User: The target is a nucleoside 2-deoxyribosyltransferase domain-containing protein from leotiomyceta. The site is mostly loops, mixing aromatic rings with charged and polar groups, so a binder must cover greasy surface while replacing hydrogen bonds to water. How can a nanobody do both?

Target sequence: MSVHNQCQTIKAPSREPPRHGAKKIFLAGSTSARDEPDWRERLIESLADQPLTIYNPLRLDWDATWHEDISDARYREQVEWELEMQELADVVVVYFHPATQAPVSLLELGLCARGGRAIVACPRGYWKRGNVEILCLRYGIEMVEDVRAVGDAIVKKLGGTADLSS

Starting nanobody: QWQLVESGGGLVQAGGSLRLSCTASGFTVSSVDMGWYRQTAGNEREWVALIMTSGITTYADSVKGRFTISRDNAKNTVYLQMNSLKPEDTAVYYCTAGEHIFGDHYRLYWGQGTPVTVSS

Model: We can compare each variant with the parent sequence, meaning the best design so far. All structures and binding outcomes here are computed predictions, with no laboratory measurement behind them. Numbering runs sequentially along each chain, rather than by an antibody scheme.

User: Predict the outcome of G98Q+H105Y on complex formation.

Model: Complex formation is predicted to be favoured. Both swaps lie in CDR3, the third binding loop. Binder Gly98 has no steady contact, whereas Gln98 hydrogen-bonds to the backbone of target Ala99. Binder Tyr105 keeps histidine's contacts with target Thr31 and Leu58, and its larger ring also reaches Arg40 and Trp62. Either swap could be responsible, and both enter the parent sequence.

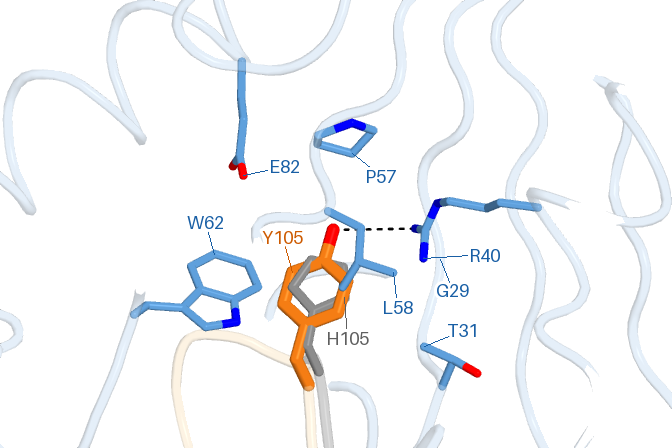
H105Y, with the old side chain gray, the new one orange, and target residues including Thr31, Arg40, Leu58 and Trp62 blue. Each close-up shows one of several predicted models, with close polar atoms joined by dashes; a bond that most other predictions lack is treated as absent in the text.

User: Is it true, as my colleague thinks, that M52W+I101M binds more poorly than the parent sequence?

Model: Yes, the prediction agrees. In CDR2, Trp52 meets target Gln101 and Trp127 as methionine does, and in CDR3, Met101 keeps isoleucine's contact with target Trp62. However, binder Asp33 loses its hydrogen bond to target Gln101, and binder Thr58 leaves target Trp127. The bulky indole may displace its neighbours, though neither swap is isolated.

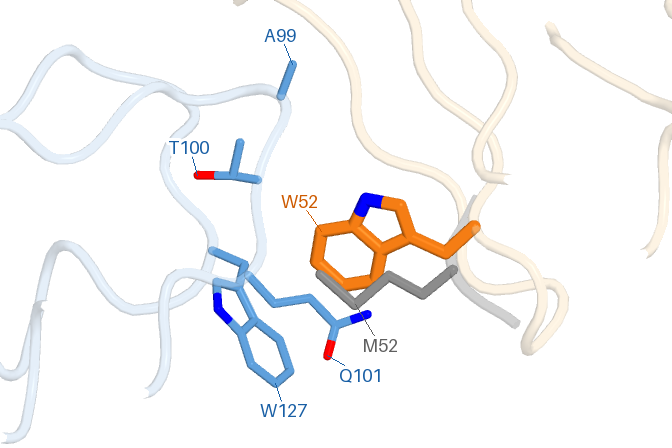
M52W beside target Gln101 and Trp127.

User: Evaluate the effect of L50I on affinity.

Model: Predicted affinity decreases. Either side chain at this CDR2 position rests against target Ala99, but binder Trp47 now loses that alanine, and binder Tyr106 loses backbone hydrogen bonds to target Thr31 and Ala33. Branching closer to the backbone may disturb the surrounding fit.

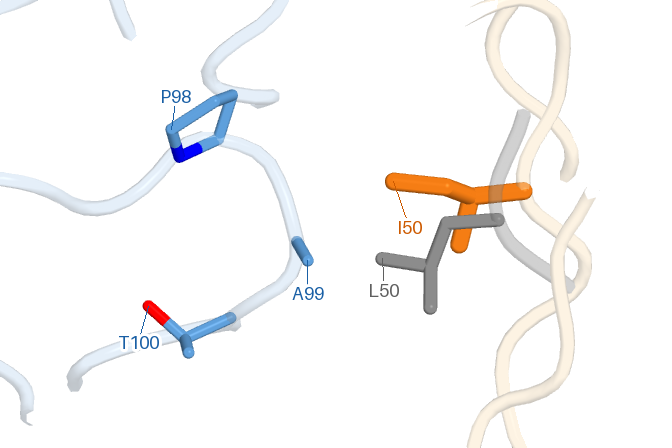
L50I beside target Pro98, Ala99 and Thr100.

User: I'm tempted to drop F102N+Y105D from the panel. Would I miss a better binder?

Model: No, drop it; modelled binding declines sharply. In CDR3, Phe102 nestles among target Trp62, Trp66, Glu68, Tyr75 and Gln78, while asparagine retains only Trp62. Binder Asp105 gains a salt bridge to target Arg40 but gives up Trp62. Stripping a ring from that aromatic cluster is a plausible cost, although the swaps cannot be separated.

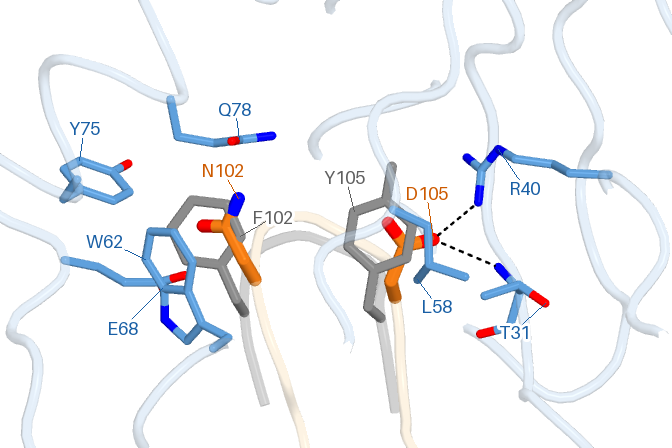
F102N+Y105D among target Arg40, Trp62, Tyr75 and Gln78.

User: Say whether D33T+Y106Q hurts or helps binding.

Model: It is predicted to hurt. In CDR1, Thr33 lacks aspartate's hydrogen bond to target Gln101. In CDR3, Tyr106 lies against target Thr100 and pairs its backbone with target Thr31 and Ala33, whereas glutamine only grazes them. The salt bridge from binder Glu44 to target Arg42 also goes, so several losses could contribute.

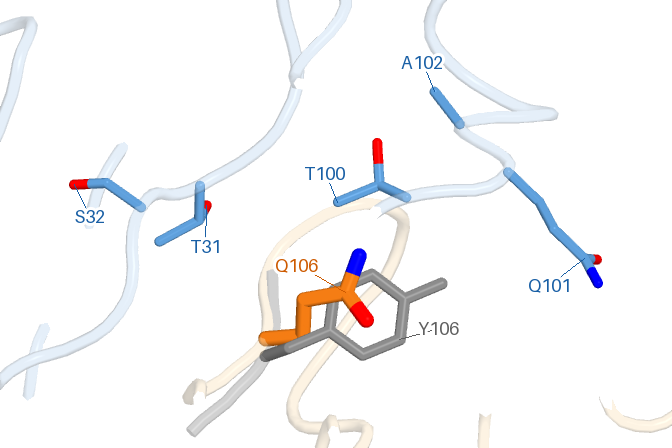
Y106Q near target Thr31, Ser32 and Thr100.

User: For my report, what is the expected effect of Y106I?

Model: It is expected to enhance binding greatly, and Ile106 joins the parent sequence. The contacts do not readily explain this: isoleucine gives up tyrosine's backbone hydrogen bonds and merely brushes target Thr31, Ser32 and Thr100. Binder His100 does gain a hydrogen bond to target Glu68, so perhaps the beta-branched side chain favours a better loop shape.

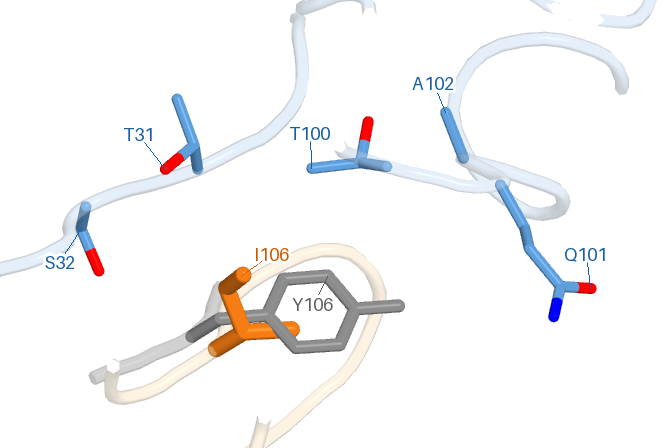
Y106I near target Thr31, Ser32 and Thr100.

User: What does Y105N do to complex formation?

Model: It is predicted to leave complex formation about the same, so the parent sequence stays. There, binder Tyr105 hydrogen-bonds to target Arg40 and lies against Arg40, Leu58 and Trp62. Asparagine touches only target Thr31, suggesting that the ring's contacts are dispensable.

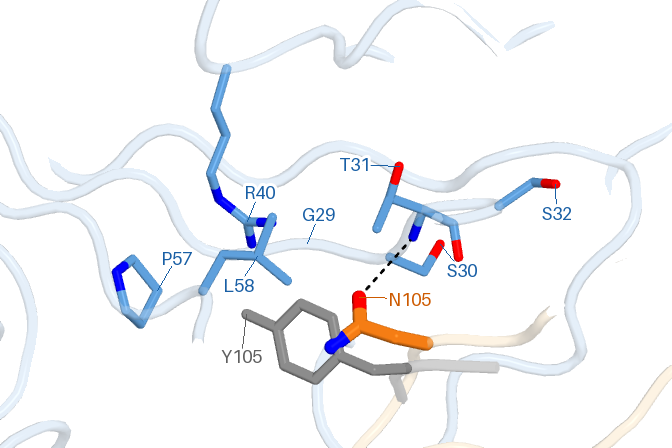
Y105N near target Thr31, Arg40 and Leu58.

User: My colleague thinks Y105R binds more poorly than the parent sequence. Is that so?

Model: No, computed binding is comparable. Binder Arg105 loses tyrosine's contacts with target Arg40 and Trp62 but lies along Thr31 and Leu58. Its long carbon chain may partly replace the ring. Tyrosine is retained.

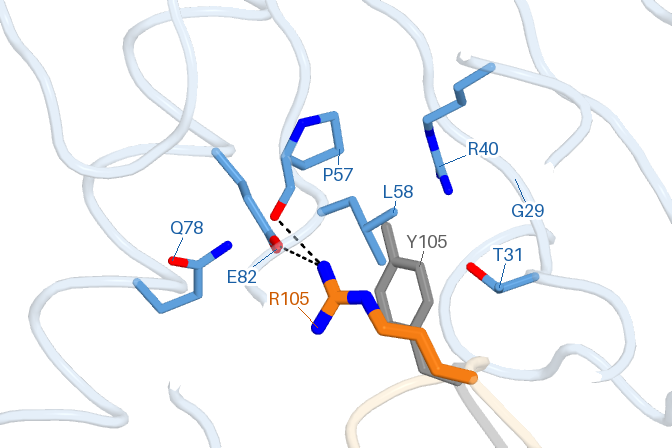
Y105R near target Thr31, Arg40 and Leu58.

User: How does Y105W affect affinity?

Model: Predicted affinity falls steeply. Binder Trp105 contacts target Thr31, Pro57 and Leu58, giving up Arg40 and Trp62. Asparagine and arginine lose those partners harmlessly, so the loss alone is no explanation. The rigid indole may be awkward to accommodate in this sequence.

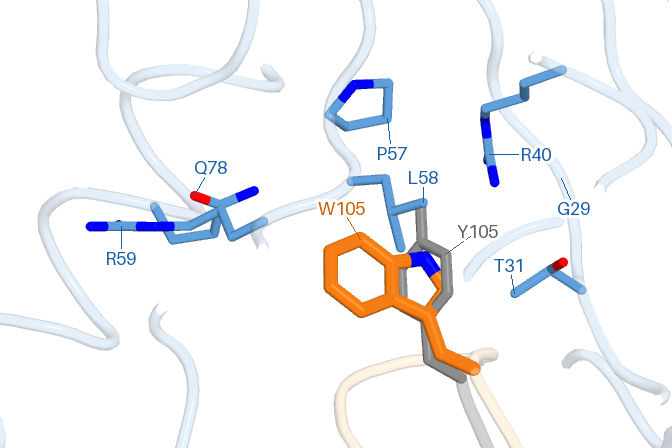
Y105W near target Thr31, Pro57 and Leu58.

User: Would dropping Y59R+Y105W mean missing a better binder?

Model: No, it is predicted to bind about as well as the parent sequence, which stands. In CDR2, position 59 only skims target Gly125 with either side chain. Binder Trp105 again trades target Arg40 and Trp62 for Thr31 and Pro57, and now also reaches target Arg59. Y59R apparently offsets the tryptophan's penalty, though the contacts do not show how.

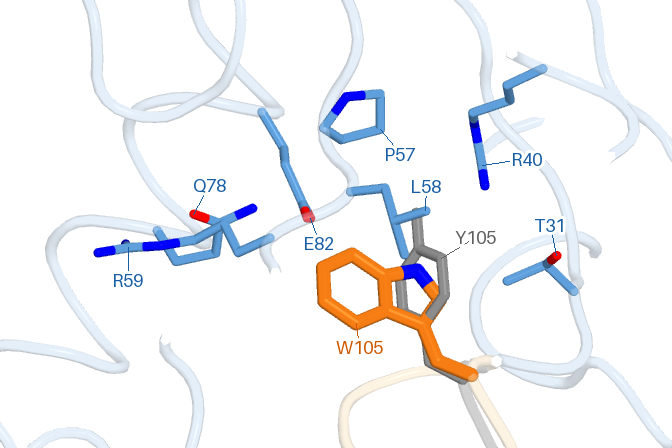
Y105W near target Thr31, Pro57, Leu58 and Arg59.

User: Does D33Q hurt or help?

Model: It hurts modelled binding badly. Binder Gln33 hydrogen-bonds to the backbone of target Ala99 in place of aspartate's bond to Gln101, and binder Leu50 loses its contact with that alanine. The short, charged aspartate seems to reach its partner without intruding on neighbouring packing.

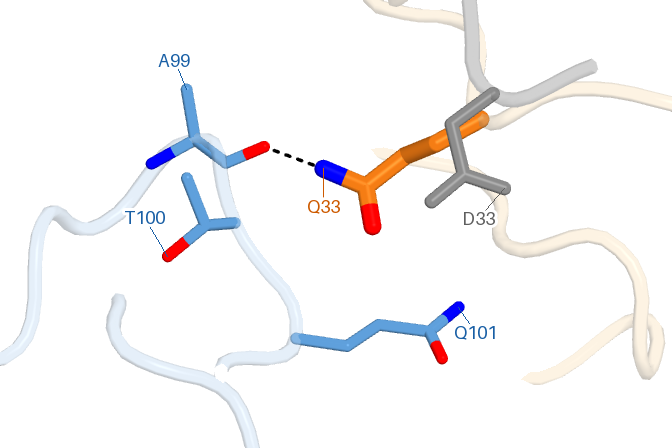
D33Q beside target Ala99, Thr100 and Gln101.

User: I need a short answer on the expected effect of D104I.

Model: It is expected to diminish binding severely. In CDR3, Asp104 hydrogen-bonds to the backbone of target Val104 and Ser105 and to that serine's side chain, while pairing its own backbone with target Thr31. Isoleucine's side chain cannot hydrogen-bond. The variant cannot be placed reliably on the target, so its contacts are unknown.

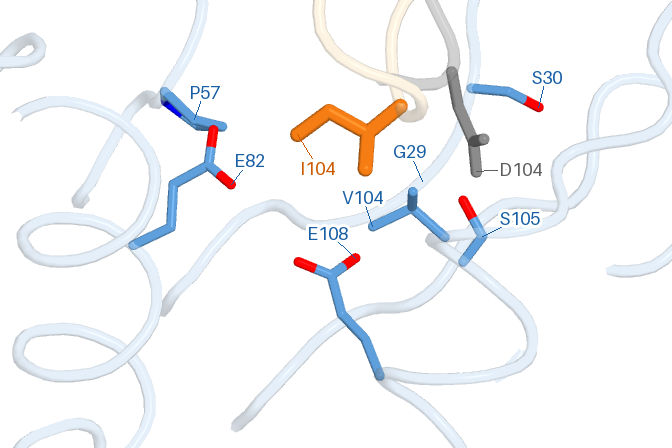
D104I near target Ser30, Val104 and Ser105.

User: Predict how I106L affects complex formation.

Model: Complex formation is predicted to be strongly disfavoured. Yet binder Leu106 engages more than isoleucine does, making a backbone hydrogen bond to target Thr31 and leaning on Thr100, while binder Glu44 loses its salt bridge to target Arg42. The local contacts do not explain the drop. Tyrosine, glutamine and leucine all lack beta branching, which fits a role in loop shape.

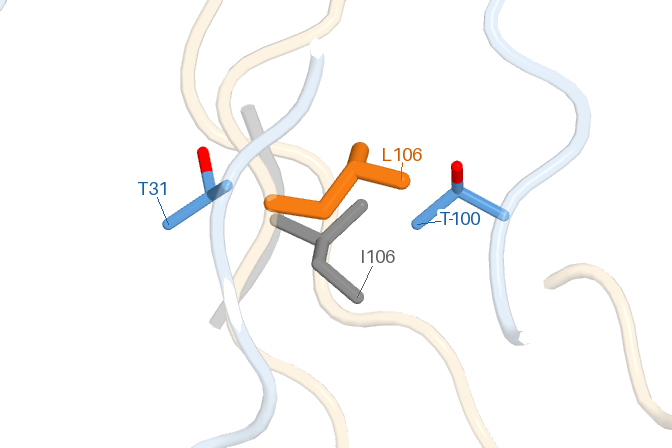
I106L beside target Thr31 and Thr100.

User: My colleague expects D104S to bind more poorly than the parent sequence. Do you agree?

Model: Yes, predicted binding is far weaker. Binder Ser104 makes only glancing contact with target Gly29, Thr31 and Val104, and aspartate's hydrogen bonds vanish. Polarity alone seems insufficient. Target Val104 and Ser105 sit in a helix, where exposed backbone NH groups would suit a carboxylate's charge and reach.

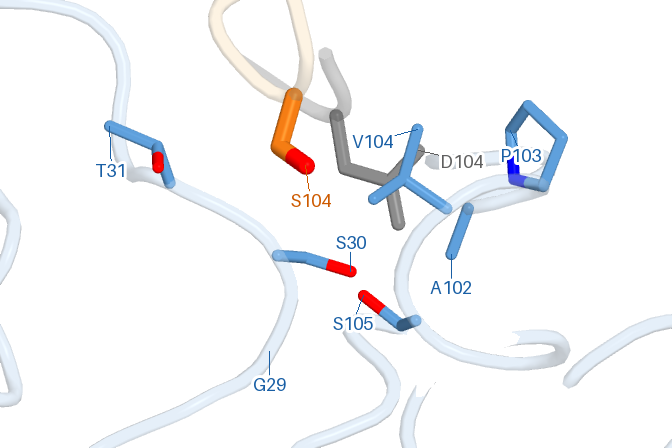
D104S near target Gly29, Thr31, Val104 and Ser105.

User: Evaluate M52G+Y105I for affinity.

Model: Computed affinity decreases greatly. Binder Gly52 has no side chain to replace methionine against target Gln101 and Trp127. Binder Ile105 touches target Thr31 and Leu58 but loses Arg40 and Trp62. The nanobody also shifts, its Trp47 moving from target Pro98 and Ala99 to Trp127. The gap left by methionine may drive this, but neither swap is tested alone.

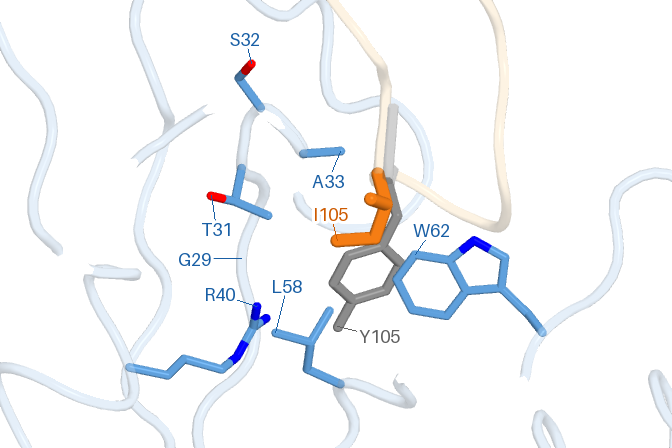
Y105I near target Thr31, Arg40, Leu58 and Trp62.

User: If I leave out G103S+D104V, do I lose a better binder?

Model: No, predicted binding declines drastically, and no trustworthy arrangement of the complex emerges. In the parent sequence, the backbone of binder Gly103 hydrogen-bonds to target Glu68, and serine might restrict that part of CDR3. Valine removes the carboxylate that holds target Val104 and Ser105. That loss could suffice, judging by the other swaps at binder position 104, so serine's share is unknown.

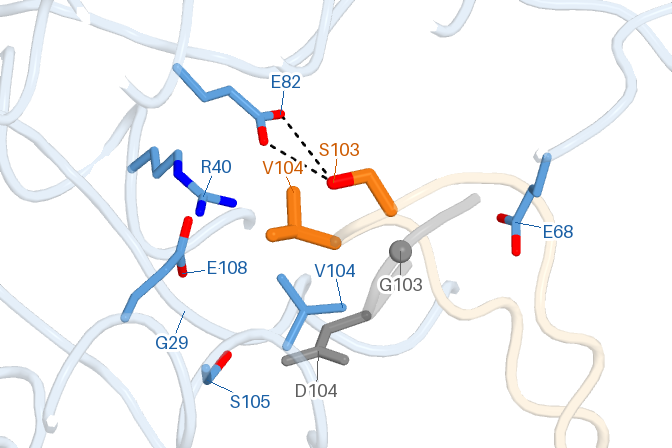
G103S+D104V near target Glu68, Val104 and Ser105.

User: Which design is best overall?

Model: The one carrying G98Q+H105Y+Y106I. It is predicted to bind far better than the starting nanobody, with a confidently modelled interface.

Final sequence: QWQLVESGGGLVQAGGSLRLSCTASGFTVSSVDMGWYRQTAGNEREWVALIMTSGITTYADSVKGRFTISRDNAKNTVYLQMNSLKPEDTAVYYCTAQEHIFGDYIRLYWGQGTPVTVSS

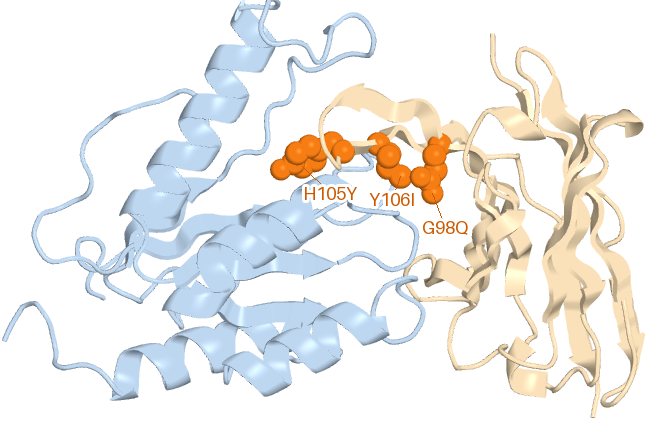
The final complex, with the target pale blue, the binder pale orange and the side chains changed by G98Q+H105Y+Y106I as orange spheres.

User: What does this target want from a binder?

Model: The predictions favour two binder aspartates: Asp104 against target Val104 and Ser105, and Asp33 bonded to target Gln101. They also favour isoleucine at binder position 106 and leucine at 50, where even exchanging one isomer for the other is costly.

Paired swaps give more tentative support to binder Phe102 in the aromatic cluster around target Trp62, flexible binder Met52 against target Trp127, and binder Gln98 reaching the backbone of target Ala99. Binder position 105 is more forgiving, accepting tyrosine, asparagine or arginine.

In the binder, the predictions argue against replacing either aspartate, stripping the hydrophobic side chains at 52 and 102, or introducing Trp105 without Y59R. They also show that more contacts at one position need not make a better design.